# Reviewing a minibinder against a turtle M23 peptidase domain

A phenylalanine on one of the target's strands is the landmark of this site, with a proline-bearing loop nearby and a histidine-bearing strand alongside. The target was a Peptidase M23 domain-containing protein from Testudinoidea, possibly a single domain of it, and the binder was a 94-residue minibinder. All structures and binding outcomes here were computed, and none was measured.

Target sequence: MYAPFSGTIERQVIPYKISNAINNGLQLHGSGFCVKMLYMQPVKYGGQIPKGNEIGVMLPMQRVYPGITSHVHIENCNRTDLTGNL

Starting binder: QEFTVRIDIDRKDPKRGALLAKLRAAAKDPKGKDRGATIVPRDKAPPLEPEDLDKPLPAILVTFKDPAVLADILLVAIEAQARDGVPLTVHVPQ

Structure prediction before any mutation:
Amino acid sequence: MYAPFSGTIERQVIPYKISNAINNGLQLHGSGFCVKMLYMQPVKYGGQIPKGNEIGVMLPMQRVYPGITSHVHIENCNRTDLTGNL
Amino acid sequence: QEFTVRIDIDRKDPKRGALLAKLRAAAKDPKGKDRGATIVPRDKAPPLEPEDLDKPLPAILVTFKDPAVLADILLVAIEAQARDGVPLTVHVPQ
Repeated sequence: MYAPFSGTIERQVIPYKISNAINNGLQLHGSGFCVKMLYMQPVKYGGQIPKGNEIGVMLPMQRVYPGITSHVHIENCNRTDLTGNL
Repeated sequence: QEFTVRIDIDRKDPKRGALLAKLRAAAKDPKGKDRGATIVPRDKAPPLEPEDLDKPLPAILVTFKDPAVLADILLVAIEAQARDGVPLTVHVPQ
């Protein structure tokens, strides 16, 4: 998985209250954008990253939900917390 | 060795046409040369979120082999969501 823009990795993002194989991600802020990148093992939890650099490794969604293809989910930082849905 | 960006957007969204135009523009270099990206609208794509199981979703699929294209395609979708208020979701499936 590659950074969509240059920015700062501000924090780890944990989308679920319960532990599972896909419960990781990060927040990336810079270049006039702020996003959460979910279902991904970050390469680091802080510091600057240039656009196009590797930012993380996709986590195995199929181990939690066998019928769903593994993917990274990208949303704006002001989107609703996902824990209410699961 | 193929990359896919999946953009889930309502087929009837009034900004969908502008989004497609921006995606097509990002699929070309500054000289207008094709970067090998294929843009395919789908009326019914399989759901990628657990809460959407058994609910096919309209989507735009962008496929390409060059990893340099990935960041540019993602940024088009991120900008549409953040700046233009388009109610879309962005996924990078494996």

In the starting model, the binder's second helix lay across target Pro4, Phe5 and Phe33. Its fourth strand made backbone hydrogen bonds with target Val72 and Ile74, and a binder loop reached target Tyr65 and Ile68. Each variant was built on the current lead, the best design up to that point, and compared with it. Changes always refer to binder residues.

## 1. Pro50Gly

Binder Pro50 sat in the loop, packed against target Tyr65 and Ile68. The change lowered predicted affinity sharply and was dropped. The variant could not be placed on the target with confidence. Glycine removes the nonpolar ring and frees the backbone, so the loop may have lost both its contact surface and its shape.

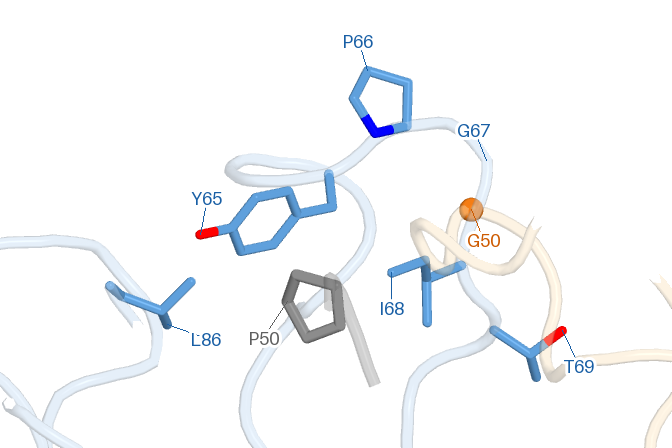
Pro50Gly laid onto the earlier design's pose near target Tyr65 and Ile68, with the old side chain gray, the new one orange and target residues blue. Here and below, any dashes link polar atoms that lie close in one sampled model; only those that persist from model to model count as bonds in the text.

## 2. Asp72Gln

Binder Asp72, on the second helix, formed a salt bridge with target Lys51. For binding, the variant was predicted to be inferior to the current lead, which stayed. Gln72 found no lasting partner, and binder Leu70 and Ala71 lost their packing, although a few contacts appeared elsewhere. Removing the charge probably loosened this end of the helix.

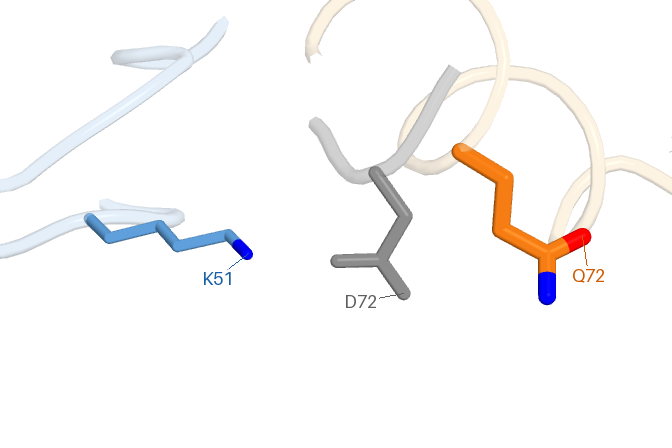
Asp72Gln beside target Lys51.

## 3. Pro93Asn

Binder Pro93, on the fourth strand, only grazed target Met58, Thr69, Ser70 and His71. Predicted binding improved, and the variant became the current lead. Asn93 packed against target His71, while binder Gln94 slipped off target Met58. Proline restricts the backbone, and a more pliable residue may have let the strand settle against the histidine.

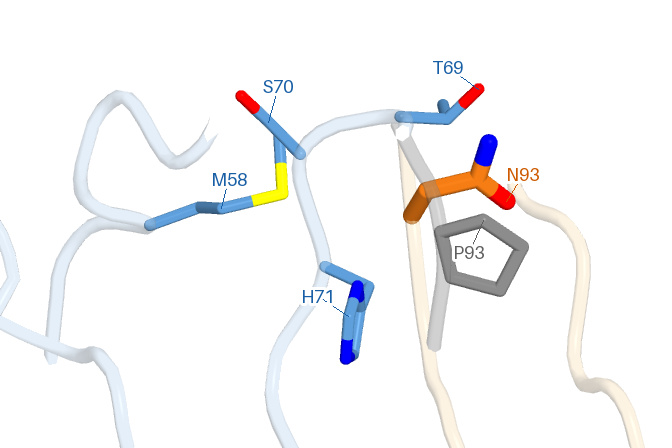
Pro93Asn among target Met58, Thr69, Ser70 and His71.

## 4. Glu49Ile + Leu74Tyr + Arg83Glu

In the loop, binder Glu49 hydrogen-bonded to target His73. On the helix, Leu74 packed against target Pro4 and Ile74, and Arg83 against target Phe33. With these changes, engagement was predicted to be severely impaired, and none was kept.

Ile49 only brushed target Tyr39 and Ile68, and Glu83 held no contact. Tyr74 kept the leucine's partners and added target Met1, but binder Leu70 lost target Tyr2. The lost hydrogen bond, crowding by tyrosine or a carboxylate replacing arginine beside an aromatic ring could each have contributed.

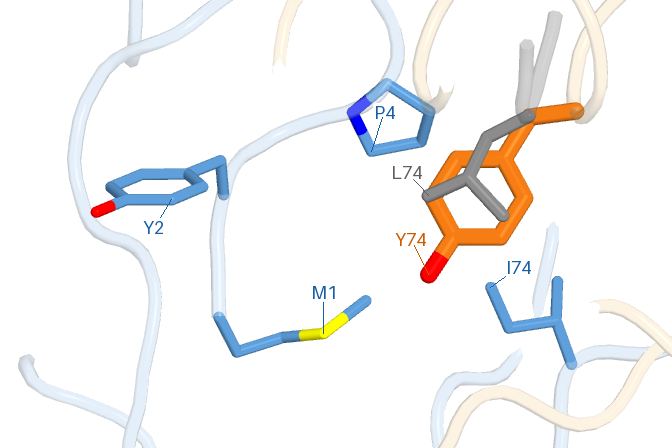
Leu74Tyr with target Met1, Tyr2, Pro4 and Ile74.

## 5. Leu57His + Ala71Val + Asn93Pro

Binder Leu57 was a loop residue with no regular target contact. Ala71, on the helix, touched target Lys51, and Asn93 lay against target His71. Together the changes reduced modelled affinity, so the current lead stood.

His57 stayed off the target and Val71 added target Pro4, but the restored Pro93 again made only glancing contact. Binder Phe3 and Pro67 also left target Tyr2. Undoing the gain of variant 3 was the likeliest cause, though it was not isolated here.

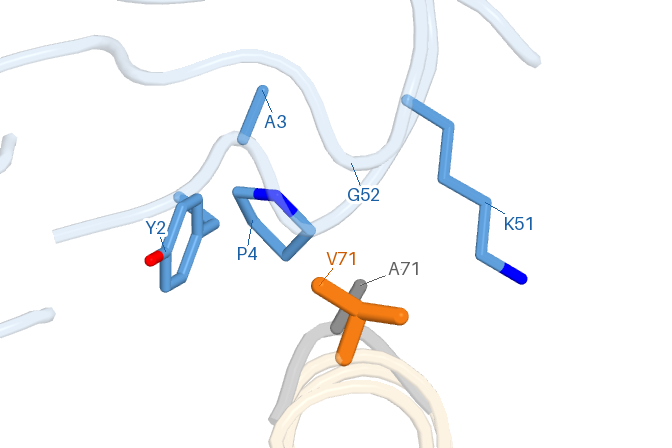
Ala71Val near target Pro4 and Lys51.

## 6. Glu49Leu + Ala71Arg + Glu79His

Binder Glu49 supplied the hydrogen bond to target His73, while the helix residues Ala71 and Glu79 touched target Lys51 and Phe33, respectively. The variant was predicted to bind far less well than the current lead and was set aside.

Leu49 scarcely reached target Ile68. Arg71 and His79 kept their predecessors' partners, but binder Phe3 lost target Tyr2 and binder Leu75 lost target Phe5. Arginine beside a lysine suggested charge repulsion, although the other changes could have shared the blame.

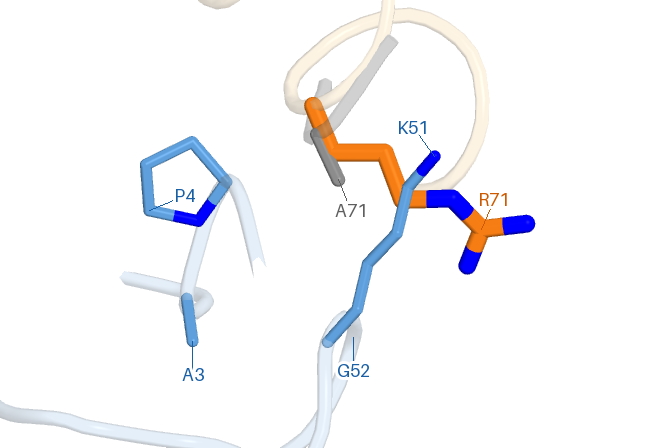
Ala71Arg near target Pro4 and Lys51.

## 7. Ala71Arg + Val90Asn

Binder Ala71 rested against target Lys51, and strand residue Val90 was paired through its backbone with target Ile74. Predicted binding deteriorated, and neither change went forward.

Both contacts survived, so the contacts alone did not explain the loss. Arginine at 71 had now appeared in two losing variants, consistent with repulsion but never tested alone. Asparagine also tends to suit a strand less well than valine.

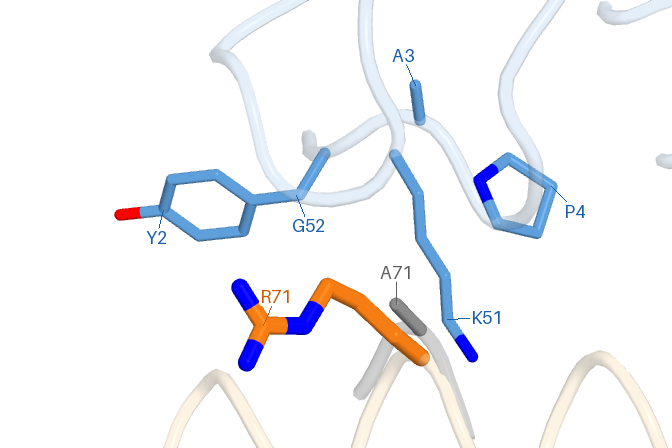
Ala71Arg with target Tyr2, Pro4 and Lys51.

## 8. Glu49Leu + Ala71Val + Asn93Ser

These changes replaced binder Glu49, bonded to target His73, along with Ala71 beside target Lys51 and Asn93 beside target His71. Engagement was predicted to be enhanced, and all three passed into the new current lead.

Leu49 packed on target Tyr65, Val71 on target Pro4 and Lys51, and Ser93 on target His71. Binder Ala82 gained target Phe33 and binder Thr89 gained target His73. Meanwhile binder Leu48 lost its hydrogen bond to target His71, and binder Phe3 and Leu53 lost packing.

Added nonpolar contact plausibly outweighed those losses, but no single change could claim the gain. Leu49 and Val71 had each appeared in a losing combination, so those earlier results could not be read as verdicts on them.

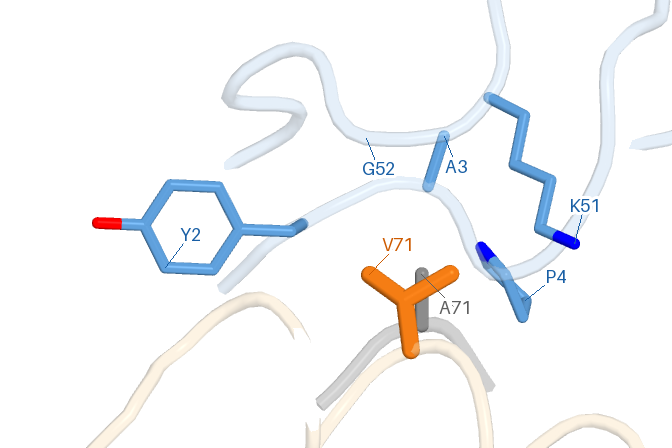
Ala71Val with target Tyr2, Pro4 and Lys51.

## 9. Leu70Ala

Binder Leu70, on the helix, made only marginal contact with target Tyr2. Shortening it lowered predicted affinity, and leucine was retained. Ala70 did not reach the target, and binder Thr89 left target His73, although binder Asp72 regained its salt bridge and binder Pro47 met target Ile68. The lost contact seemed too faint to explain this, so leucine may have helped position the helix.

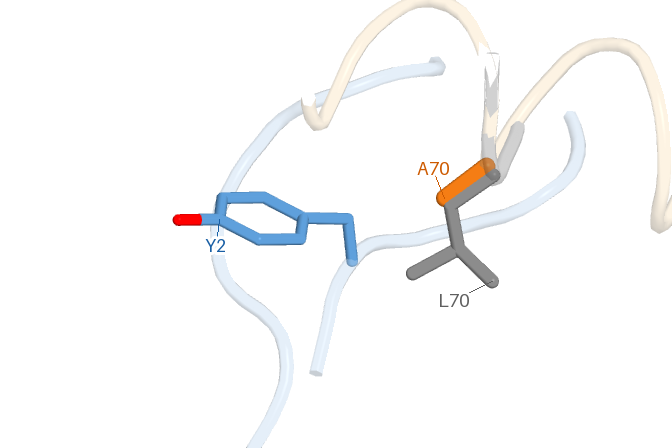
Leu70Ala beside target Tyr2.

## 10. Pro50Leu + Gln81Asn + Ala82Ile

Binder Pro50 packed on target Tyr65. On the helix, Gln81 lay against target Asn76 and hydrogen-bonded to its backbone, while Ala82 touched target Phe33. The variant was predicted to be on par with the current lead and was not adopted.

Leu50 kept the tyrosine contact. The shorter Asn81 lost the hydrogen bond, while Ile82 reached both target Phe33 and Asn76, perhaps compensating. Read alongside variant 1, this suggested that position 50 needed a nonpolar side chain more than proline itself.

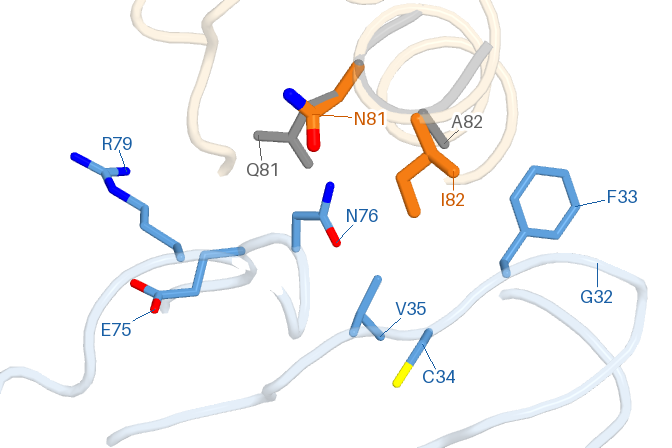
Ala82Ile and Gln81Asn near target Phe33 and Asn76.

## 11. Pro87Leu

Binder Pro87 sat in a loop without a persistent target contact. Modelled binding held about steady, and the current lead was unchanged. Leu87 also failed to engage the target, so its extra nonpolar surface presumably had nothing to cover.

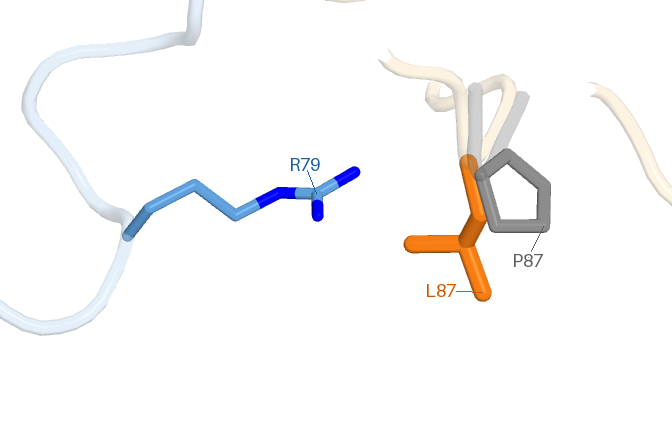
Pro87Leu near target Arg79.

## 12. Glu51Asp + His91Asp

Binder Glu51, in the loop, had no stable target partner. His91, on the strand, packed against target His71 and His73 and hydrogen-bonded to the latter. The pair was predicted to strengthen engagement and was carried into the current lead.

Asp51 remained off the target, and Asp91 kept the same partners and hydrogen bond, so the contact pattern did not explain the gain. A carboxylate may complement two histidines better than another histidine does, especially if either is protonated. Asp91 was thus the likelier contributor, but it was not tested alone.

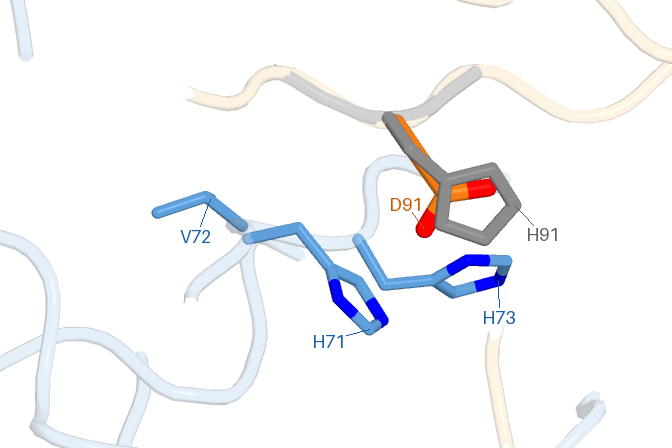
His91Asp with target His71, Val72 and His73.

## 13. Leu49Ile + Leu70Tyr + Ala82Gly

Binder Leu49 packed against target Tyr65, Leu70 skimmed target Tyr2, and Ala82 touched target Phe33. The combination decreased predicted affinity and was discarded.

Tyr70 packed on target Met1 and Tyr2 and hydrogen-bonded to the latter's backbone, and further contacts formed with target Ile74 and Glu75. However, Ile49 left the tyrosine and Gly82 left the phenylalanine. Those losses, or glycine's tendency to destabilize a helix, may have outweighed the additions.

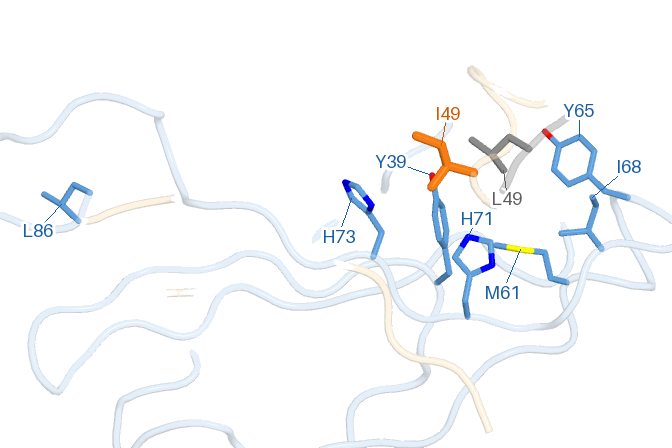
Leu49Ile among target Tyr65, Ile68 and His71.

## 14. Leu74Ile + Leu75His

On the helix, binder Leu74 covered target Pro4 and Ile74, and Leu75 lay against target Phe33. Predicted binding was comparable to that of the current lead, which was kept.

The binder's new Ile74 held the same partners, and His75 touched target Phe33 and Lys51. Binder Val71 shifted from target Pro4 to Tyr2, and binder Gln81 lost its hydrogen bond. The similarly sized isoleucine and the histidine ring apparently preserved enough packing.

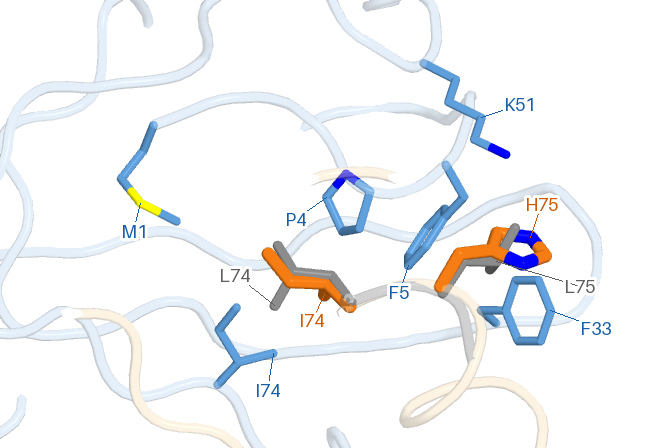
Leu75His and Leu74Ile near target Pro4, Phe33, Lys51 and Ile74.

## 15. Phe64Thr

Binder Phe64 lay on the third strand, away from the target. Computed binding stayed about level, and the change was not kept. Thr64 was equally remote, which probably accounted for the result. New packing elsewhere, on target Tyr2 and Ile74, brought no evident benefit.

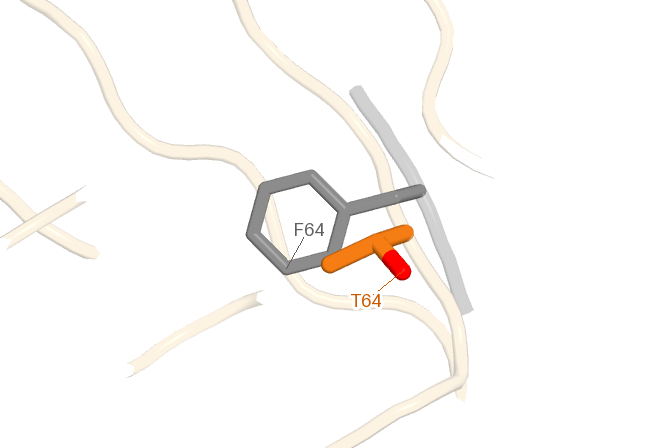
Phe64Thr, with no target residue close enough to be drawn.

## 16. Phe3Tyr + Leu74Ile + Gln94Asn

Binder Phe3, on the first strand, just reached target Tyr2. Leu74 packed on target Pro4 and Ile74, and the terminal Gln94 on target Met58. Engagement was predicted to be largely preserved, leaving the current lead in place.

Tyr3 remained marginal, isoleucine again kept the leucine's partners, and Asn94 drew back from the methionine. These conservative changes seemed to leave the central packing intact.

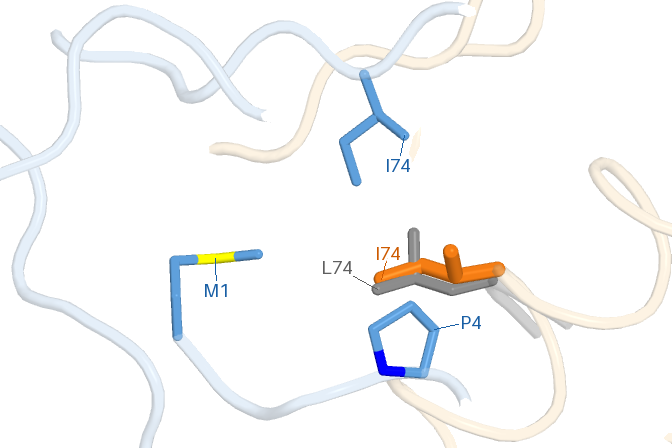
Leu74Ile with target Met1, Pro4 and Ile74.

## 17. Leu53Lys + Leu75His

Binder Leu53, in the loop, no longer held a target contact, while Leu75 packed on target Phe33. The changes left predicted affinity roughly unchanged and were not adopted.

Lys53 stayed off the target, and His75 again touched target Phe33 and Lys51. As in variant 14, binder Val71 moved from target Pro4 toward Tyr2 and binder Gln81 lost its hydrogen bond. Histidine appeared to trade contacts without a net gain.

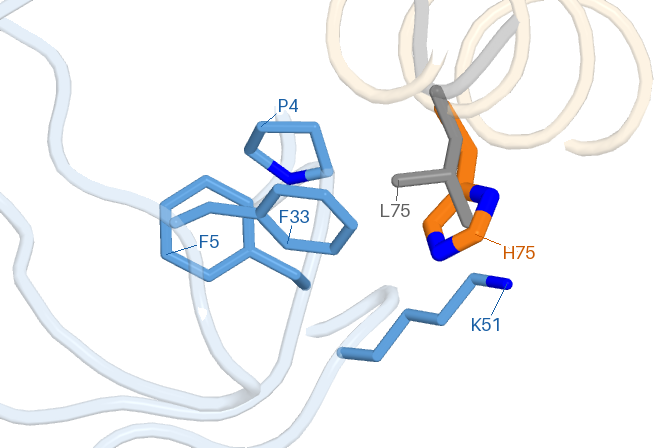
Leu75His near target Phe33 and Lys51.

## What the predictions favor for this target

The best design was variant 12, which carried Glu49Leu + Glu51Asp + Ala71Val + His91Asp + Pro93Ser relative to the start. It was predicted to bind far better than the starting design, with a confidently modelled interface.

Final binder: QEFTVRIDIDRKDPKRGALLAKLRAAAKDPKGKDRGATIVPRDKAPPLLPDDLDKPLPAILVTFKDPAVLVDILLVAIEAQARDGVPLTVDVSQ

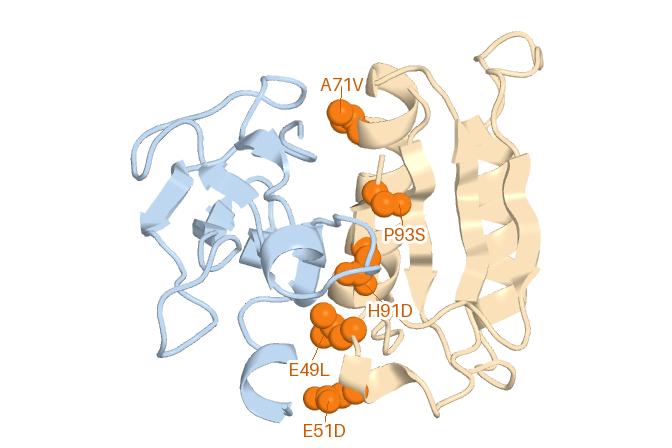
The whole final complex, with the target pale blue, the binder pale orange and the side chains that differ from the start as orange spheres.

The predictions favored a mostly nonpolar helix face, with binder Val71, Leu74, Leu75, Ile78 and Ala82 covering target Pro4, Phe5, Phe33, Val35 and Ile74. Binder Glu79 and Arg83 also flanked target Phe33. Isoleucine at 74 or 82 and histidine at 75 were tolerated in combinations. Near target Lys51, aspartate at binder position 72 fared better than glutamine, and leucine at 70 fared better than alanine.

Along the strand, the favored design kept binder Val90 and Val92 paired with target Ile74 and Val72. It presented aspartate at 91 to target His71 and His73, with a small polar residue at 93. In the loop, it set nonpolar side chains at 49 and 50 against target Tyr65 and Ile68.

The clearest residues to avoid were glycine at binder position 50 and proline at 93. Arginine at 71, isoleucine at 49, tyrosine at 70 or 74, glycine at 82, glutamate at 83 and asparagine at 90 deserved caution, though each appeared only in combinations predicted to weaken binding.